Student: One methionine of the target touches both chains of this antibody Fv. The target is an antibiotic biosynthesis monooxygenase from Arthrobacter, with this sequence: METSAYAIVHFFPGGTKDQYEASVAAAHPGEGQRPPGQIFHAAGPSDGGWRVIAIHESKESWESFRDSTLMPLLQKGVEGGFTTMPEATEIPLHNLLM

The starting design is: VH: EVQLVQSGAEVKKPGESLKISCKGSGYGFSNRVVGWVRQMPGKGLEWMGMISIADGLTYYSEKFKVQVTISADKSISTAYLQWSSLKASDTAMYYCARLAQSRVYNKDYWGQGTLVTVSS VL: DIVMTQTPLSLSVTPGQPASISCRSSQSLLQSNGNTKVHWYLQKPGQSPQLLIYEVSNRASGVPDRFSGSGSGTDFTLKISRVEAEDVGVYYCMQFTIVNTTFGQGTKVEIK

In silico complex, binder last:
């Protein structure tokens, strides 16, 4: 099945669960809610840090969220949030089965 | 091994534009986050900002926020630092760097520097 | 912005003698996770900066054990137990946070 869905994997070196929870509280519209256009969100500890897997309905949806929400929060800072800039892997998805 | 290679020295006049580059290479090639550092002649190091090459997330220190543009082209693993209109006070050495962030990433990688000279 | 203030700004040392460089931040750098991201760099003449100490007290790979770092909160110190000729250059402290990364002014170390 062809899809326009776009995955982004962020890795926060040294990141913690508490930092993740503070960052999500600032970046998402409400508890348990995903940003507009984000169709999947998963996160957990990995490789001495914290890893977040998000799938957006399109590359444009991801870029909109990045520009309108993540970039301003990066500039402002999130109290208690992640203190490292994440490393990113972007994947234009060929297939998505959920 | 990770290596950062910067573009060559530049001699410019005030009012001209300029874009300098920092290309990452090496095994497993991970152009993750690249920062830019200015060093004016005879002066100390100043942090300018940084960019995630892969996703374009960009941070500017307040001093440089409107002075420069930081950008990237992930297809060639390259970060850029750009001025729309150079001033004589932009004369400096510019380094790109990937800094140690934690005990997980405990190595720095620095480019060789790009000397920018702006004079009438 | 967080200001990192180094003292002294210049240091002339007899070879084999100890040296100590202080770095003070304008606010506490202790993060909520207990971490403190203060690093020390040496810039030798004509070279790019090189990492000596990361996260207050950890020596970077290949750095001799005559270099040590310590401190907490707002006060941090780099010590060289016996200065050698190859140690000349400018030493910088740096604090790193995602929204605020700043260097100290530098300390020039010379041999007398």

Tutor: All the structures and binding effects we discuss are computed predictions, not laboratory measurements. Numbering runs sequentially along each chain, and antibody residues are marked heavy or light.

Student: The first trial changes heavy leucine 57 to phenylalanine. In CDR-H2, the leucine rests against the target's helical Arg66, Leu70 and Met71. Does this bring stronger binding?

Tutor: No, predicted binding weakens greatly. The phenylalanine cannot be placed with confidence, so it is only an inference that its rigid ring fits badly where leucine sits.

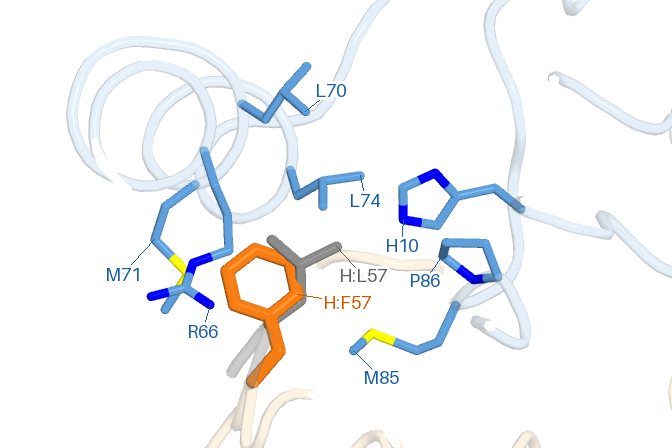
Heavy leucine 57 (gray) to phenylalanine (orange), with target residues including Arg66, Leu70 and Met71 in blue. Only one of the repeated predictions is pictured each time, with dashes for its possible hydrogen bonds; only those that persist from model to model count as bonds in the text.

Student: Heavy Val104, in CDR-H3, touches target Gly48. Does changing valine 104 to tyrosine make the antibody stick better?

Tutor: No, modelled binding stays roughly level, so valine remains. Tyrosine only grazes target Asp47, while heavy Gln101 picks up target Pro13. The extra bulk seems to add little.

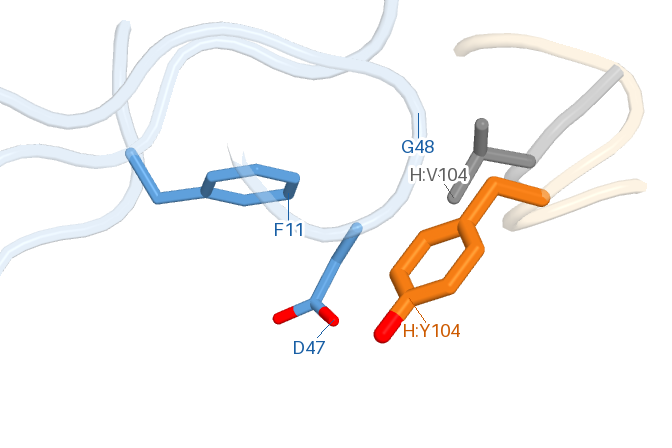
Heavy valine 104 to tyrosine, with target Phe11, Asp47 and Gly48.

Student: Heavy Arg32, in CDR-H1, lies against target Glu87 and forms a salt bridge with it. Does arginine 32 to lysine damage the interface?

Tutor: No, it is predicted to benefit binding, giving the best design so far. Lysine keeps both contacts, heavy Asn31 gains a backbone-to-backbone hydrogen bond with target Ala88, and heavy Gln101 meets target Met85. The slimmer side chain may let the loop settle against the target strand.

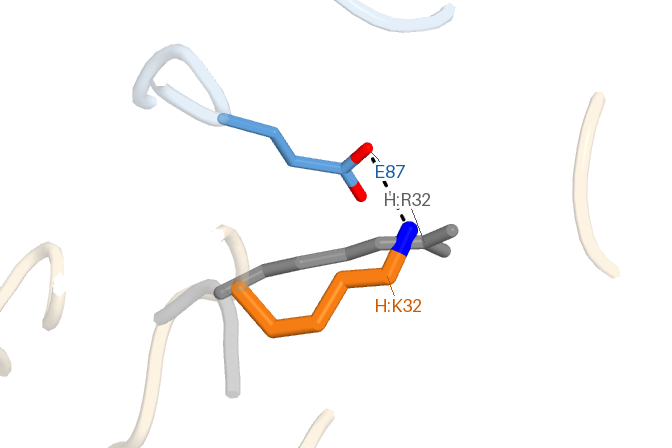
Heavy arginine 32 to lysine, with target Glu87.

Student: Light Lys37, in CDR-L1, just brushes target Thr83 and Thr84. Is lysine 37 to asparagine likely to gain or lose affinity?

Tutor: It is expected to gain, and the mutation is carried forward. Asparagine makes no lasting target contact, so contacts don't explain this. Perhaps it helps to remove a charge that lacks a partner near the interface.

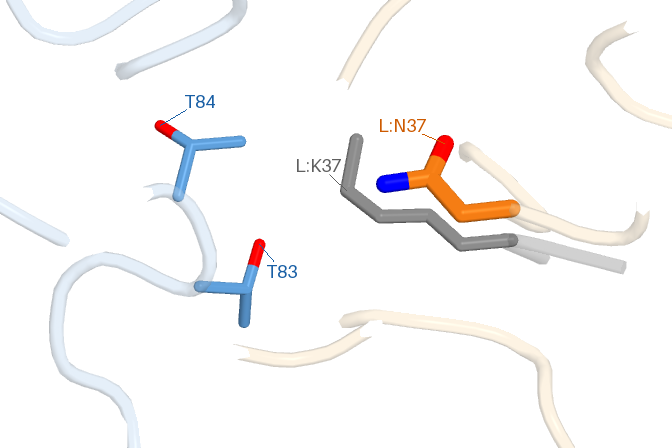
Light lysine 37 to asparagine, with target Thr83 and Thr84.

Student: Heavy Val34, in CDR-H1, has no stable contact with the target. Does valine 34 to isoleucine make a better or worse binder?

Tutor: Neither; the prediction is comparable to the best design so far, and valine stays. Isoleucine also sits off the target. Heavy Ser102 gains a hydrogen bond to the backbone of target Gly14 while heavy Lys65 leaves target Gln75, apparently to little net effect.

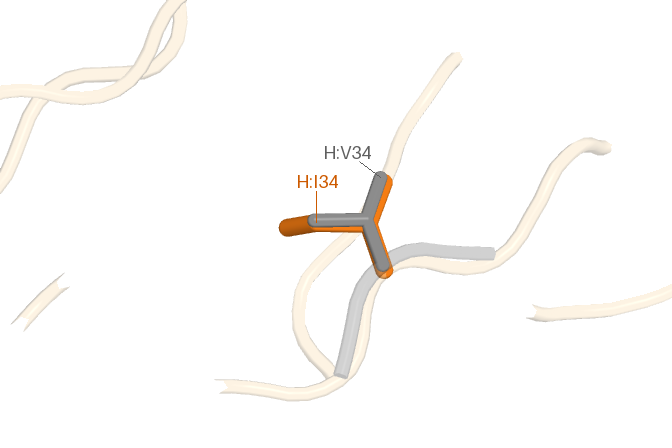
Heavy valine 34 to isoleucine, with no target residue near enough to draw.

Student: Heavy Gln101, in CDR-H3, contacts target Thr84 and Met85 and hydrogen-bonds to the latter's backbone. Does glutamine 101 to arginine strengthen binding?

Tutor: No, computed binding weakens, so glutamine stays. Arginine keeps the hydrogen bond and reaches target Pro13 and Glu87, forming a salt bridge. But packing against Thr84 and Met85 disappears, and heavy Ser102 loses Pro13. Those losses probably outweigh another charge pair at an already well-attended glutamate.

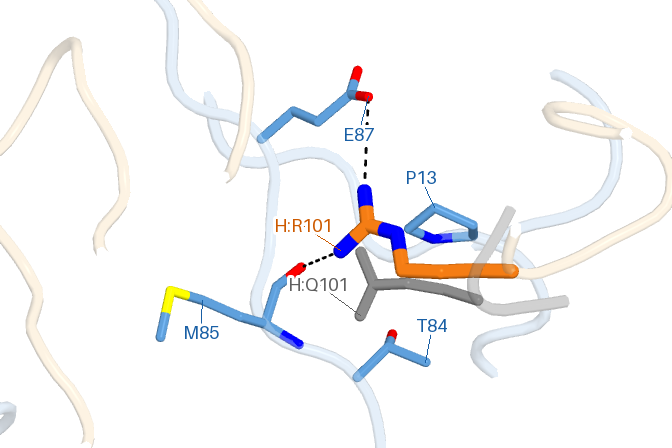
Heavy glutamine 101 to arginine, with target Pro13, Thr84, Met85 and Glu87.

Student: Heavy Ser52, in CDR-H2, lightly touches target Met85, Pro86 and Ala88. Does serine 52 to arginine harm the interface?

Tutor: Yes, predicted binding suffers badly, and serine stays. Arginine bonds to the Pro86 backbone and leans on Ala88. Heavy Asp55 gains a salt bridge with target Arg66, among other new contacts, but loses its backbone hydrogen bond there, its hydrogen bond to target His10 and its packing against target Trp62. The long arginine plausibly pushes that aspartate out of place.

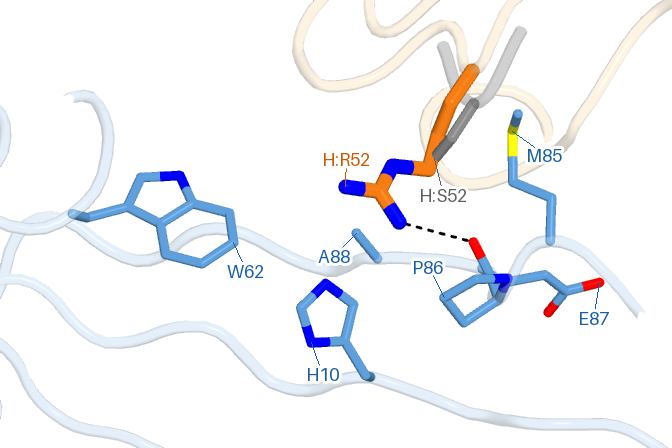
Heavy serine 52 to arginine, with target His10, Trp62, Pro86 and Ala88.

Student: Heavy Tyr59, in CDR-H2, lies on target Leu74 and Gln75. Should tyrosine 59 to serine gain or lose affinity?

Tutor: Probably neither; modelled affinity holds, and tyrosine is kept. Serine only skims those residues and target Met85, while heavy Ser52 and Ser102 gain hydrogen bonds to the target backbone. The ring appears dispensable.

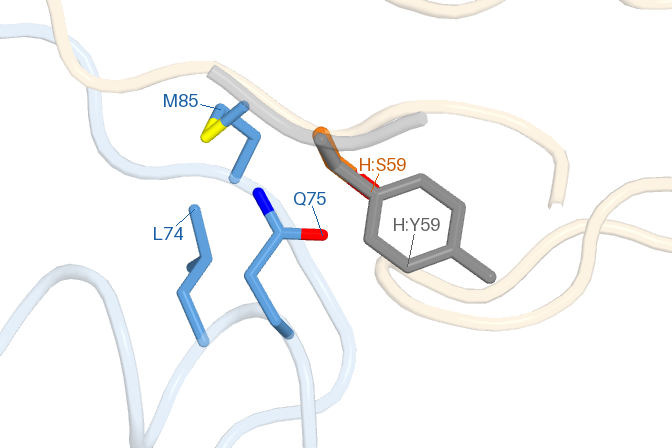
Heavy tyrosine 59 to serine, with target Leu74, Gln75 and Met85.

Student: In the best design so far, heavy Val104 nestles against target Phe11, Pro13 and Gly48. Is the binder better or worse with valine 104 to alanine?

Tutor: Worse, by prediction, so valine stays. Alanine loses those contacts, and heavy Asp55 and Lys65 slip off target Glu90 and Gln75 respectively. Since tyrosine is tolerated, this patch seems to need more than a methyl group to cover it.

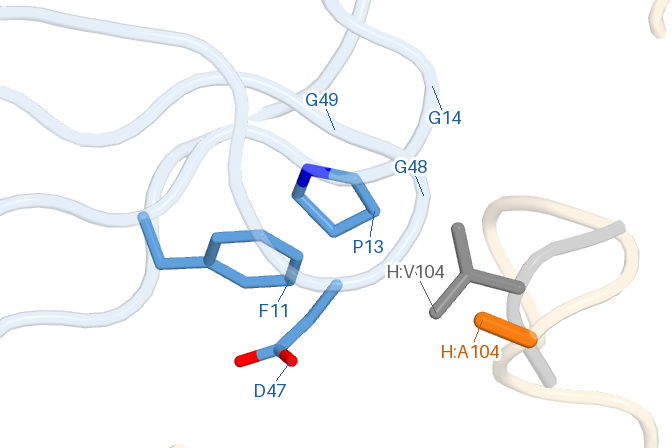
Heavy valine 104 to alanine, with target Phe11, Pro13 and Gly48.

Student: Heavy Thr58, in CDR-H2, makes glancing contact with target Met71, Leu74, Gln75 and Met85. Does threonine 58 to isoleucine give stronger binding?

Tutor: No; computed binding matches the best design so far, which stands. Isoleucine touches the same residues just as faintly, so its added hydrophobic surface probably goes unused.

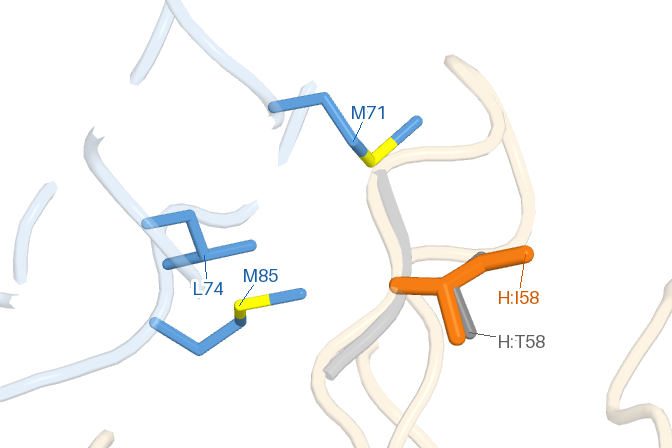
Heavy threonine 58 to isoleucine, with target Met71, Leu74 and Met85.

Student: Heavy Lys32 has its salt bridge with target Glu87. Does lysine 32 to serine improve the grip?

Tutor: No, predicted binding stays about where it is, and lysine remains. The bridge goes, but heavy Asn31 settles on target Ala88 and heavy Val33 on Glu87, possibly compensating. This suggests that lysine's advantage over arginine lies in reduced bulk, and that the charge is optional.

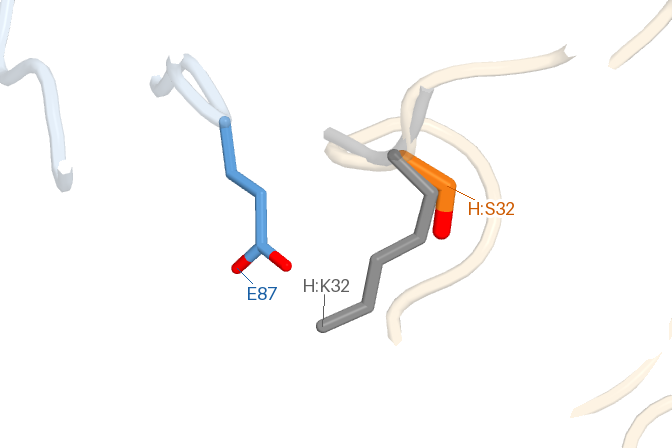
Heavy lysine 32 to serine, with target Glu87.

Student: Light Val99, in CDR-L3, skirts target Leu74 through Gly77. Does valine 99 to asparagine damage the interface?

Tutor: No, binding is expected to hold, though valine is kept. Asparagine hydrogen-bonds to the backbone of target Lys76 and touches Gly77. The new bond may only repay the cost of shedding water.

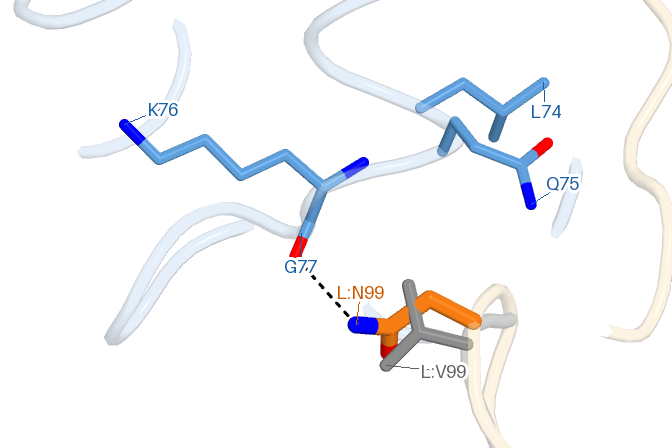
Light valine 99 to asparagine, with target Leu74, Gln75, Lys76 and Gly77.

Student: Heavy Ala54, in CDR-H2, presses against target Ala88. Would alanine 54 to glycine raise or lower affinity?

Tutor: It raises predicted affinity greatly, making this the best design so far. Glycine merely brushes target Ala88 and Glu90, but heavy Val33 now meets target Glu87, and heavy Ser52 bonds to the backbone of target Pro86. Losing the methyl may relieve crowding against the strand, or allow a backbone turn that alanine resists.

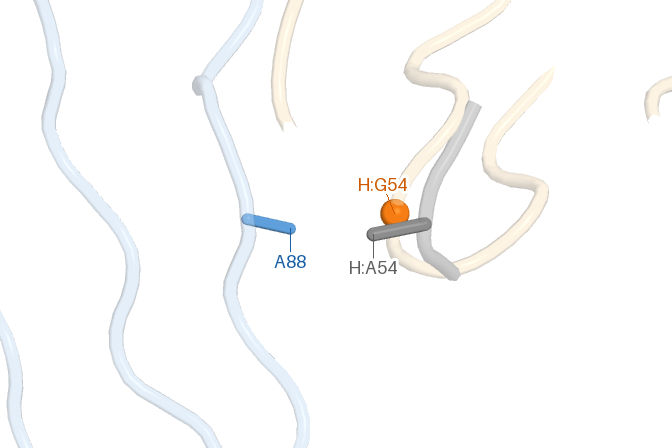
Heavy alanine 54 to glycine, with target Ala88.

Student: In that design, heavy Tyr59 still covers target Leu74 and Gln75. Does tyrosine 59 to asparagine make a better or worse binder?

Tutor: Neither; it is modelled as comparable, and tyrosine stays. Asparagine trades the packing for a hydrogen bond to the Leu74 backbone. Together with serine, it points to a tolerant position.

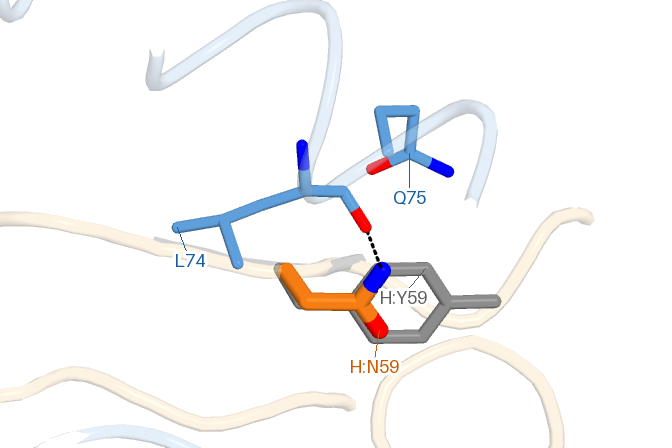
Heavy tyrosine 59 to asparagine, with target Leu74 and Gln75.

Student: Heavy Tyr105, in CDR-H3, sits against target Pro13 and Glu87 and hydrogen-bonds to the glutamate. Does tyrosine 105 to tryptophan strengthen binding?

Tutor: No, predicted binding weakens, so tyrosine stays. Tryptophan finds no stable contact, heavy Val104 loses target Phe11 and Pro13, and heavy Val33 loses Glu87, although heavy Arg98 gains a salt bridge to it. The larger ring lacks tyrosine's hydroxyl and probably unsettles its neighbours.

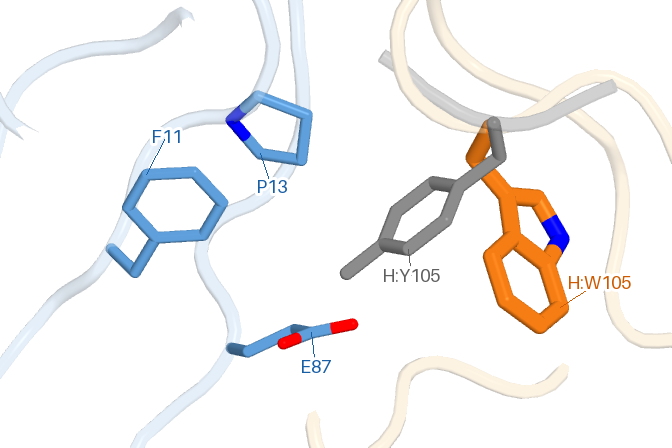
Heavy tyrosine 105 to tryptophan, with target Phe11, Pro13 and Glu87.

Student: Which design ranks best overall?

Tutor: The one combining heavy arginine 32 to lysine, light lysine 37 to asparagine and heavy alanine 54 to glycine. It is predicted to bind far better than the start, with a confidently modelled interface. Its sequence is: VH: EVQLVQSGAEVKKPGESLKISCKGSGYGFSNKVVGWVRQMPGKGLEWMGMISIGDGLTYYSEKFKVQVTISADKSISTAYLQWSSLKASDTAMYYCARLAQSRVYNKDYWGQGTLVTVSS VL: DIVMTQTPLSLSVTPGQPASISCRSSQSLLQSNGNTNVHWYLQKPGQSPQLLIYEVSNRASGVPDRFSGSGSGTDFTLKISRVEAEDVGVYYCMQFTIVNTTFGQGTKVEIK

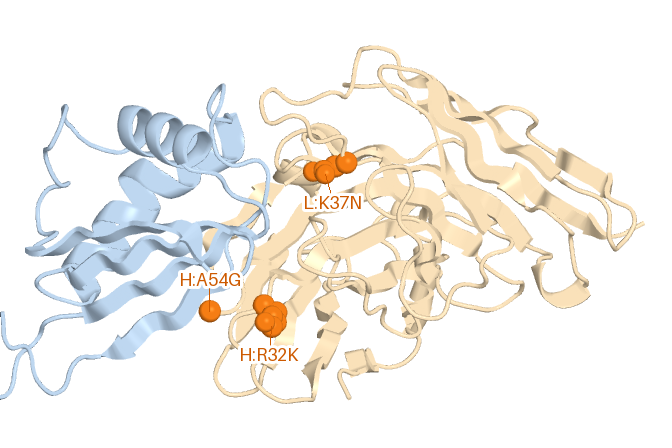
The final complex, with the target pale blue, the antibody pale orange and the side chains that differ from the start as orange spheres.

Student: What does this target want from a binder?

Tutor: The predictions favor hydrophobic side chains around target Met85, supplied by heavy Val33, heavy Met50 and light Ile98, and polar contacts such as heavy Asp55 with target His10, though no trial varies these. They favor leucine over phenylalanine at heavy 57 against the helix, glutamine at heavy 101 beside Met85, something larger than alanine at heavy 104, and tyrosine at heavy 105 to bond with target Glu87.

Near the target strand bearing Glu87 and Ala88, they favor less bulk: glycine at heavy 54, serine at heavy 52, and lysine or serine at heavy 32. Neutral asparagine is preferred to lysine at light 37, while heavy 34, 58 and 59 and light 99 tolerate the mutations tried. They disfavor arginine at heavy 32, 52 and 101, even when it comes with a salt bridge, apparently because the fit of the surrounding loops matters more.